# Mutations in an antibody Fv directed at a cupin domain protein

The target was the Cupin 2 conserved barrel domain-containing protein from Pseudonocardiaceae.

Target sequence: MFERHGFVFHPHASPSNGGSTQIALWTVEVPADAESERHQVDKEEVFHVLEGSVTINDVAAGAGDTVVVPPHLEFQLVGGPAKVLVATSVGITGLVGDQRITPPWAV

Starting Fv, with heavy (HC) and light (LC) chains each numbered sequentially: VH: EVQLQQSGPELVKPGASVKISCKASGYTFTDSNMNWVKQSHGKSLEWIGDIKAKNGHASYNQKFKARATLTVDKSSSTAYMELRSLTSEDSAVYYCVKTDFKFFGLNAGDVWGTGTTVTVSS VL: DIVMTQSPASLAVSLGQRATISCRASKSLSENGYSQLHWYQQKPGQPPKLLIYLVSKLASGVPVRFSGSGSGTDFTLNIHPVEEEDVATYYCQHVDFTTITFGSGTKLEIK

All structures and outcomes below were computed, not measured in an assay.

## Aromatic side chains and the HC CDR2 loop

The first variant combined HC Phe104Leu with LC Tyr34His, and predicted affinity stayed level with that of the starting template. HC Phe104, in CDR3, had rested against target His39, Ile101 and Trp105. The smaller leucine lost that packing, but its backbone kept a hydrogen bond to target Glu37 and added one to Arg4, perhaps in compensation. LC His34 still met target Ile101 and Pro104. The template was kept.

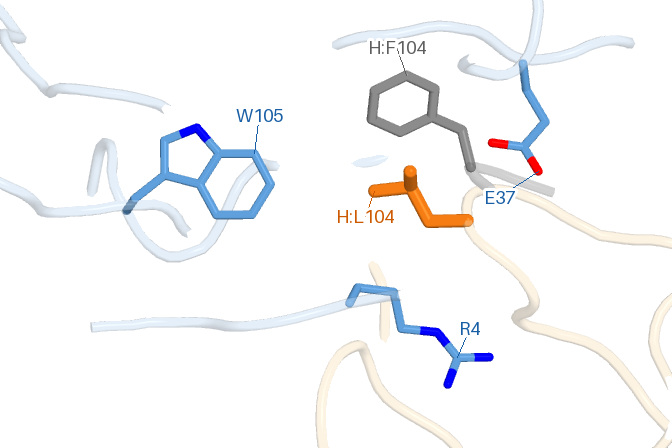
HC Phe104Leu near target Arg4, Glu37 and Trp105, with the old binder overlaid on the new pose (old side chain gray, new orange, target blue). Dashes in these pictures mark polar contacts in a single prediction; the text follows the consensus of the predictions, so the two can differ.

With HC Ser59Tyr and HC Lys102Tyr, computed binding went down. HC Ser59, in CDR2, had hydrogen-bonded to the backbone of target His5, whereas tyrosine lay against Arg4. HC position 102 likewise exchanged a backbone hydrogen bond to target Glu37 for packing. The bulky rings may not have repaid the lost polar contacts, and neither was retained.

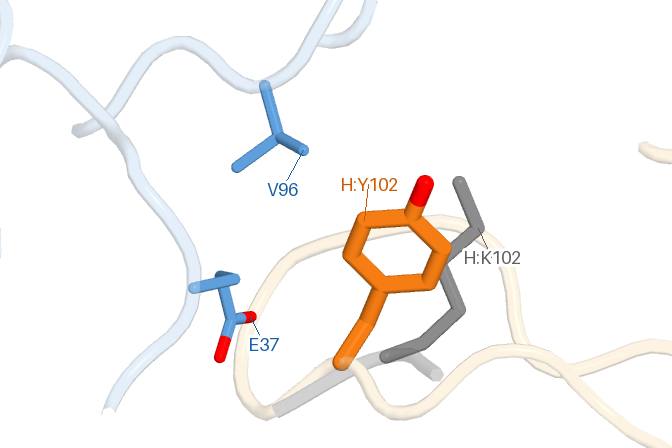
HC Lys102Tyr with target Glu37 and Val96.

HC Phe104Tyr with LC Val55Ala left predicted affinity essentially unchanged, so the template stood. The tyrosine still covered target Ile101 and Trp105, though the contacts with His39 and Glu37 were gone. LC position 55 made no lasting target contact with either side chain.

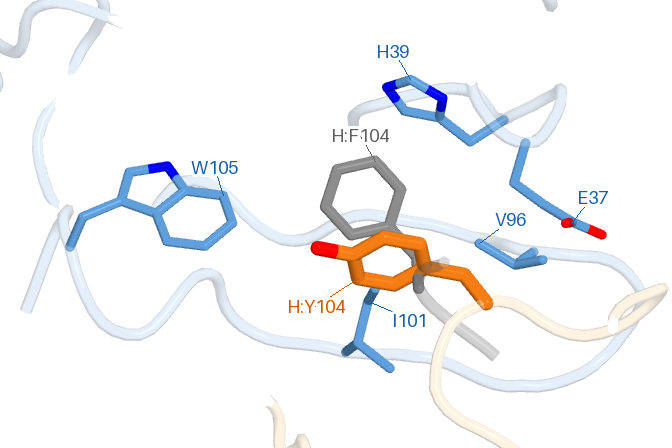
HC Phe104Tyr among target Glu37, His39, Val96, Ile101 and Trp105.

Pairing HC Ile51Thr with LC Phe97Tyr decreased predicted affinity. HC position 51 only grazed target His5, before and after. LC Phe97, in CDR3, had nestled among target Phe2, Glu3, Arg4, Phe9 and Trp105, of which tyrosine kept only Arg4 and Trp105. A hydroxyl is costly to bury without a partner and may have suited this largely aromatic patch poorly, although the mutation was not tested alone.

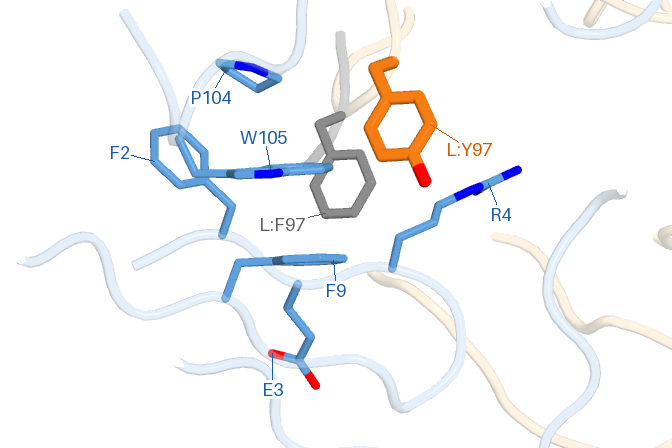
LC Phe97Tyr with target Phe2, Glu3, Arg4, Phe9, Pro104 and Trp105.

HC Ile51Ser and HC Lys54Arg made no appreciable difference to computed binding and were not adopted. HC position 51 remained at the margin of target His5. Arginine reproduced the lysine's packing and salt bridge with target Glu35, suggesting that either long, positive side chain could serve.

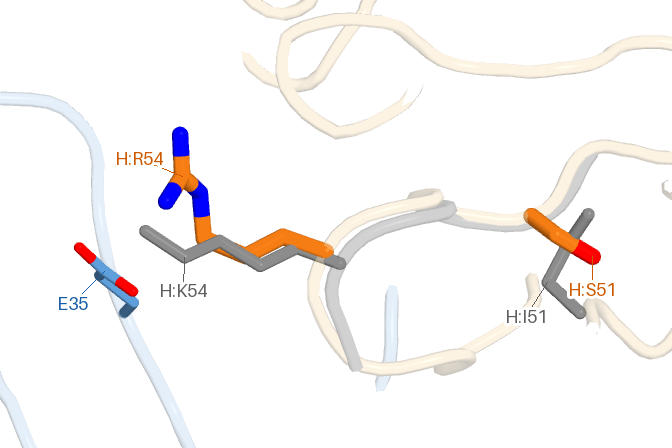
HC Lys54Arg and HC Ile51Ser with target Glu35.

When LC Tyr34Val accompanied LC Phe97Tyr, predicted affinity fell. LC Tyr34, in CDR1, had lain on target Ile101 and Pro104, but the shorter valine merely brushed Gln99, Arg100 and Ile101. LC Tyr97 left the aromatic patch for target Ile101 and Pro104, with a backbone hydrogen bond to Arg4, and HC Phe104 lost target Trp105. A new salt bridge from HC Lys65 to target Glu3 apparently did not offset the lost packing.

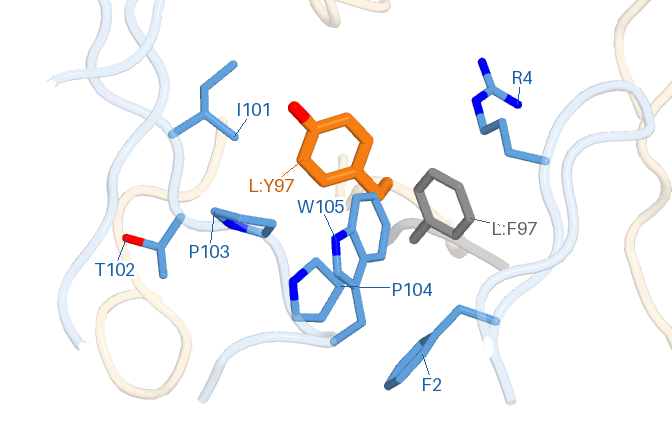
LC Phe97Tyr with target Phe2, Arg4 and the segment from Ile101 to Trp105.

## Around target Arg4 and His5

HC Asp50Tyr with HC Lys102Ala sent computed binding sharply down. HC Asp50, in CDR2, had formed a salt bridge with target Arg4 and both hydrogen-bonded to and packed against His5, while the HC Lys102 backbone had bonded to target Glu37. The variant could not be placed reliably on the target, so its contacts were unknown. Replacing a small acid with a large neutral ring was a plausible cause.

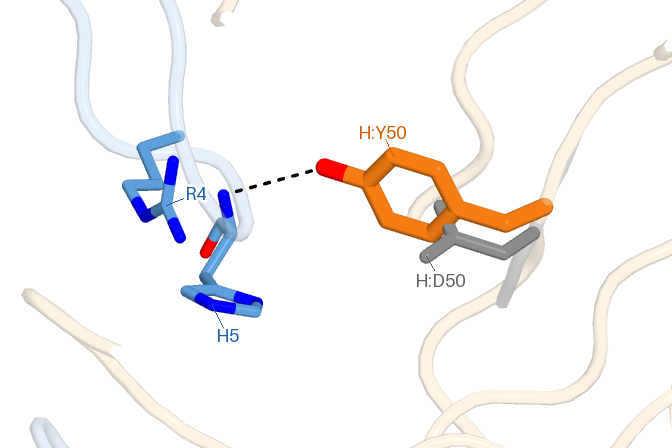
HC Asp50Tyr with target Arg4 and His5.

The CDR2 mutations HC His57Leu and HC Ser59Leu lowered predicted affinity. HC Leu57 still touched target His5 and Pro31, and HC Leu59 reached target Arg4. However, leucine side chains cannot hydrogen-bond, and the bonds to the target backbone at His5 and Ala32 disappeared, as did that from HC Asn55 to target Asp33. Nonpolar contact seemed a poor substitute along this exposed backbone.

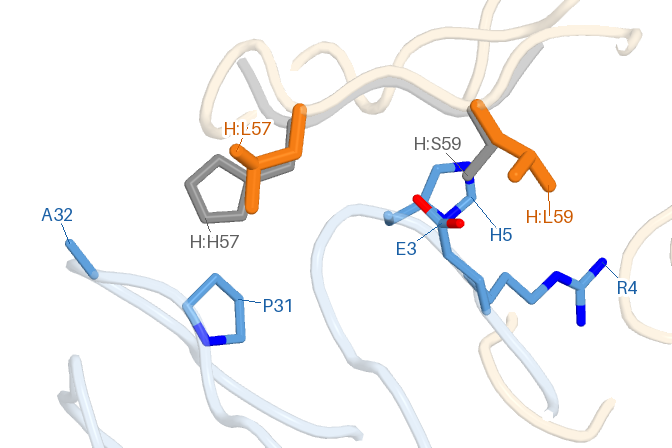
HC His57Leu and HC Ser59Leu with target Glu3, Arg4, His5, Pro31 and Ala32.

HC Ser59Thr, made alone, increased predicted affinity. Threonine preserved the hydrogen bond to the target His5 backbone and added packing against Arg4, probably through its extra methyl group. Tyrosine and leucine had also reached Arg4, but at the expense of that bond. This variant became the template.

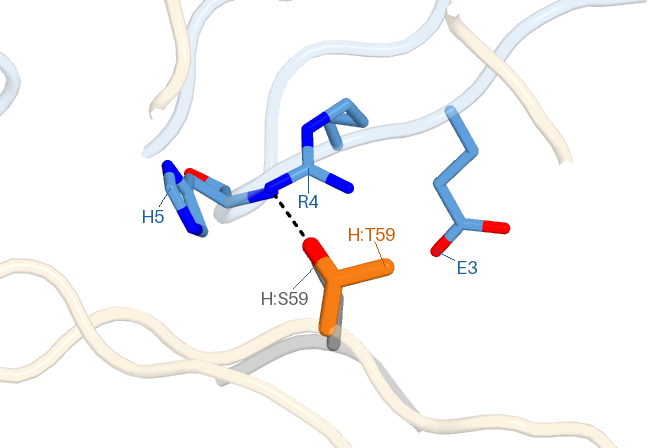
HC Ser59Thr with target Glu3, Arg4 and His5.

On the new template, HC His57Ser with HC Phe103Val caused a large decrease in predicted affinity. HC His57 had packed against target His5 and Pro31 and bonded to the Ala32 backbone, whereas serine scarcely reached Gly6 and Pro31. HC Phe103 lay on target Val96 and Ile101 in this template; valine instead met Phe7 and Ser36, with a backbone bond to Glu37. Packing by HC Asp50 and HC Lys54 was also lost, suggesting a wider loosening of CDR2, though the two mutations' effects could not be separated.

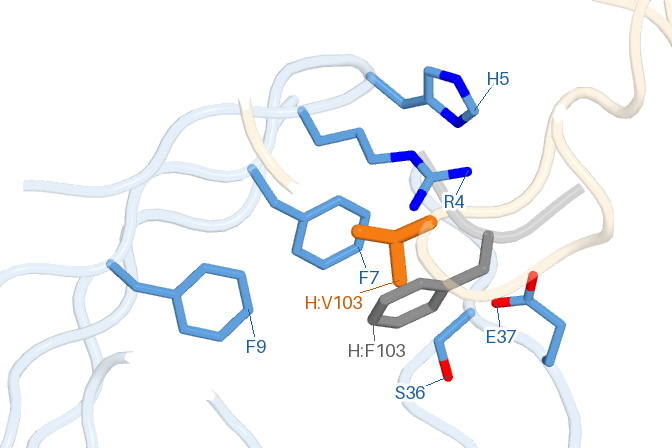
HC Phe103Val near target Arg4, His5, Phe7, Phe9, Ser36 and Glu37, with the old binder overlaid on the new pose.

For HC Asp50Asn with LC Leu54Arg, computed binding dropped steeply. No dependable model of the complex emerged. Asparagine is close to aspartate in size but lacks the charge that paired with target Arg4. LC Leu54, in CDR2, had only skimmed target Gln99, although a penalty from the new arginine could not be excluded.

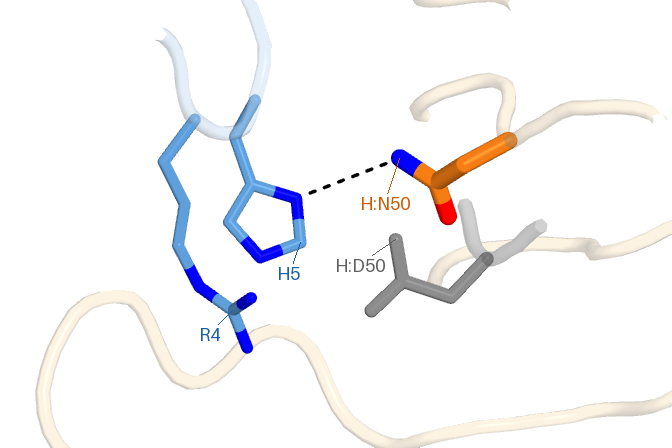
HC Asp50Asn with target Arg4 and His5.

HC Asp50Asn was next combined with LC Tyr34Pro, and predicted affinity decreased greatly. The binding geometry was again uncertain. Besides removing the charge facing target Arg4, this variant replaced a ring that had spanned target Ile101 to Pro104 with a proline, which could also have distorted LC CDR1.

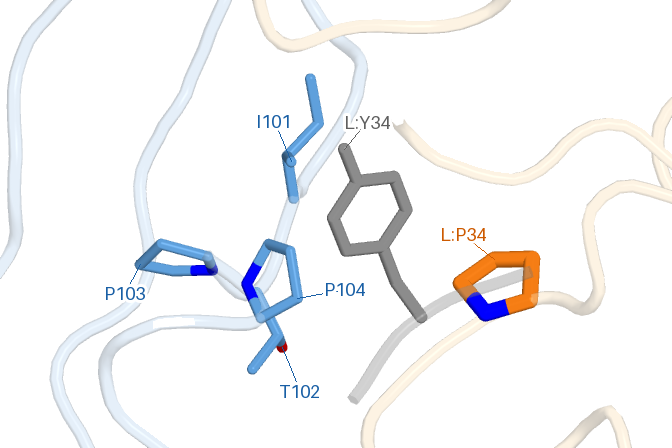
LC Tyr34Pro near target Ile101, Thr102, Pro103 and Pro104, with the variant overlaid on the template's pose.

HC Asp50Gly with LC Ile100Phe also took computed binding far below the template's and yielded no trustworthy placement. Glycine offered no side chain to target Arg4 or His5, while phenylalanine added bulk where LC Ile100 had lightly touched target Arg4. Every replacement of HC Asp50 had come with another mutation, but their shared outcome pointed to a need for the carboxylate.

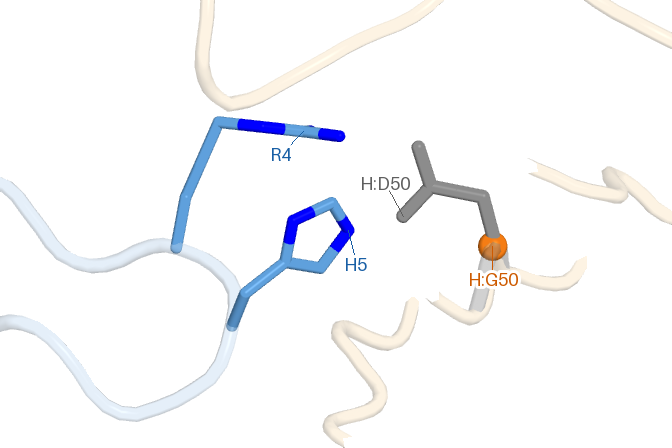
HC Asp50Gly near target Arg4 and His5, with the variant overlaid on the template's pose.

## HC CDR3 and target Glu37

With HC Phe101Asp and HC Lys102Ser, computed binding went up. In the template, HC Phe101 had no stable target contact and HC Lys102 leaned on target Val96. HC Asp101 only bordered target Glu37, but HC Ser102 hydrogen-bonded to it and, through its backbone, to target Arg4. HC Phe103 left target Ile101 and took over contacts with Arg4 from HC Phe104, while framework HC Lys65 gained a salt bridge to target Glu3. The smaller polar residues may have let the loop settle more favorably. Both entered the template.

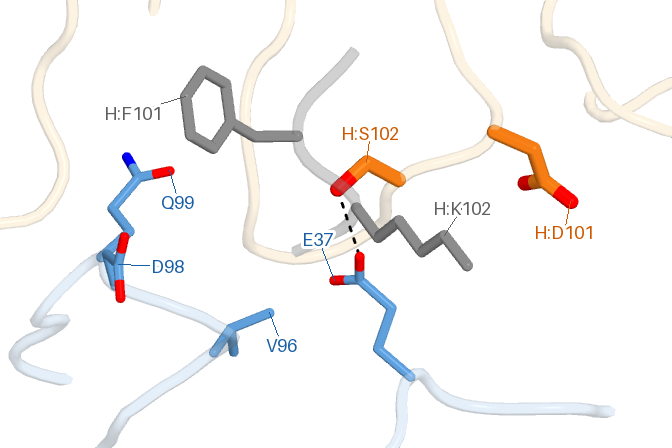
HC Lys102Ser and HC Phe101Asp with target Glu37, Val96, Asp98 and Gln99.

HC Ser102Lys, a reversion, together with HC Phe103Leu increased predicted affinity further, and both were kept. Lysine retained the backbone bond to target Arg4 and lay against Glu37 instead of hydrogen-bonding to it. Leucine preserved the backbone bonds to target Arg4 and Glu37 and the packing on Arg4 and Phe7, while trading Phe9 for Ser36. HC Phe104 moved from target Val96 to Phe9, and HC Asn33 met target His5. A closer overall fit may have outweighed the new proximity of HC Asp101 to the like-charged target Glu35.

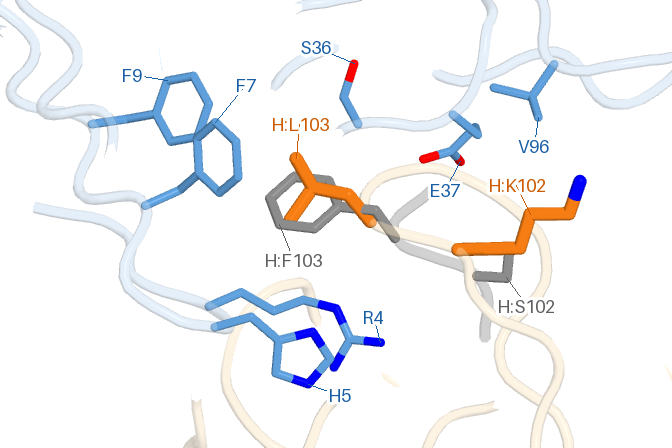
HC Phe103Leu and HC Ser102Lys with target Arg4, His5, Phe7, Phe9, Ser36, Glu37 and Val96.

## The whole interface

The best design carried HC Ser59Thr, HC Phe101Asp and HC Phe103Leu, and its predicted affinity was far above that of the starting Fv.

Final sequence: VH: EVQLQQSGPELVKPGASVKISCKASGYTFTDSNMNWVKQSHGKSLEWIGDIKAKNGHATYNQKFKARATLTVDKSSSTAYMELRSLTSEDSAVYYCVKTDDKLFGLNAGDVWGTGTTVTVSS VL: DIVMTQSPASLAVSLGQRATISCRASKSLSENGYSQLHWYQQKPGQPPKLLIYLVSKLASGVPVRFSGSGSGTDFTLNIHPVEEEDVATYYCQHVDFTTITFGSGTKLEIK

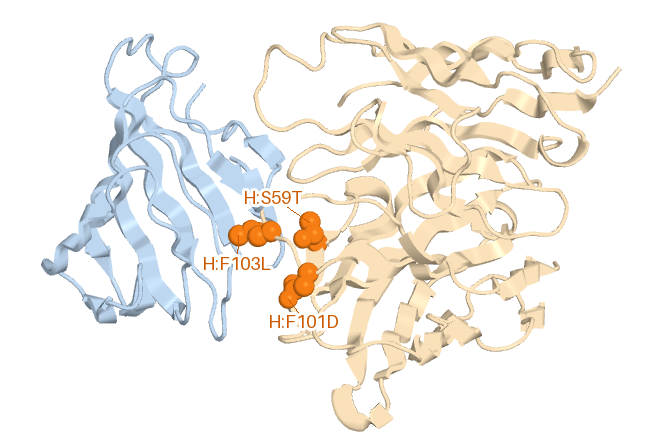
The final complex, with the target pale blue, the binder pale orange and side chains that differ from the start as orange spheres.

The predictions favored a binder built around target Arg4 and His5, with aspartate at HC 50 for charge pairing, and histidine at HC 57 and threonine at HC 59 to combine packing with bonds to the target backbone. Either lysine or arginine at HC 54 suited target Glu35. In HC CDR3, Asp101, Lys102 and Leu103 were favored as a set, with the loop's backbone bonding to target Arg4 and Glu37.

Nonpolar contact came from LC Phe97 on target Phe2, Phe9 and Trp105, and from HC Phe104 and LC Tyr34 around target Ile101. Leucine or tyrosine was tolerated at HC 104, as was histidine at LC 34. On the evidence of paired mutations, the predictions argued against removing the acid at HC 50, losing the hydrogen-bonding geometry at HC 57 or 59, adding a hydroxyl at LC 97, or replacing the aromatic ring at LC 34 with valine or proline.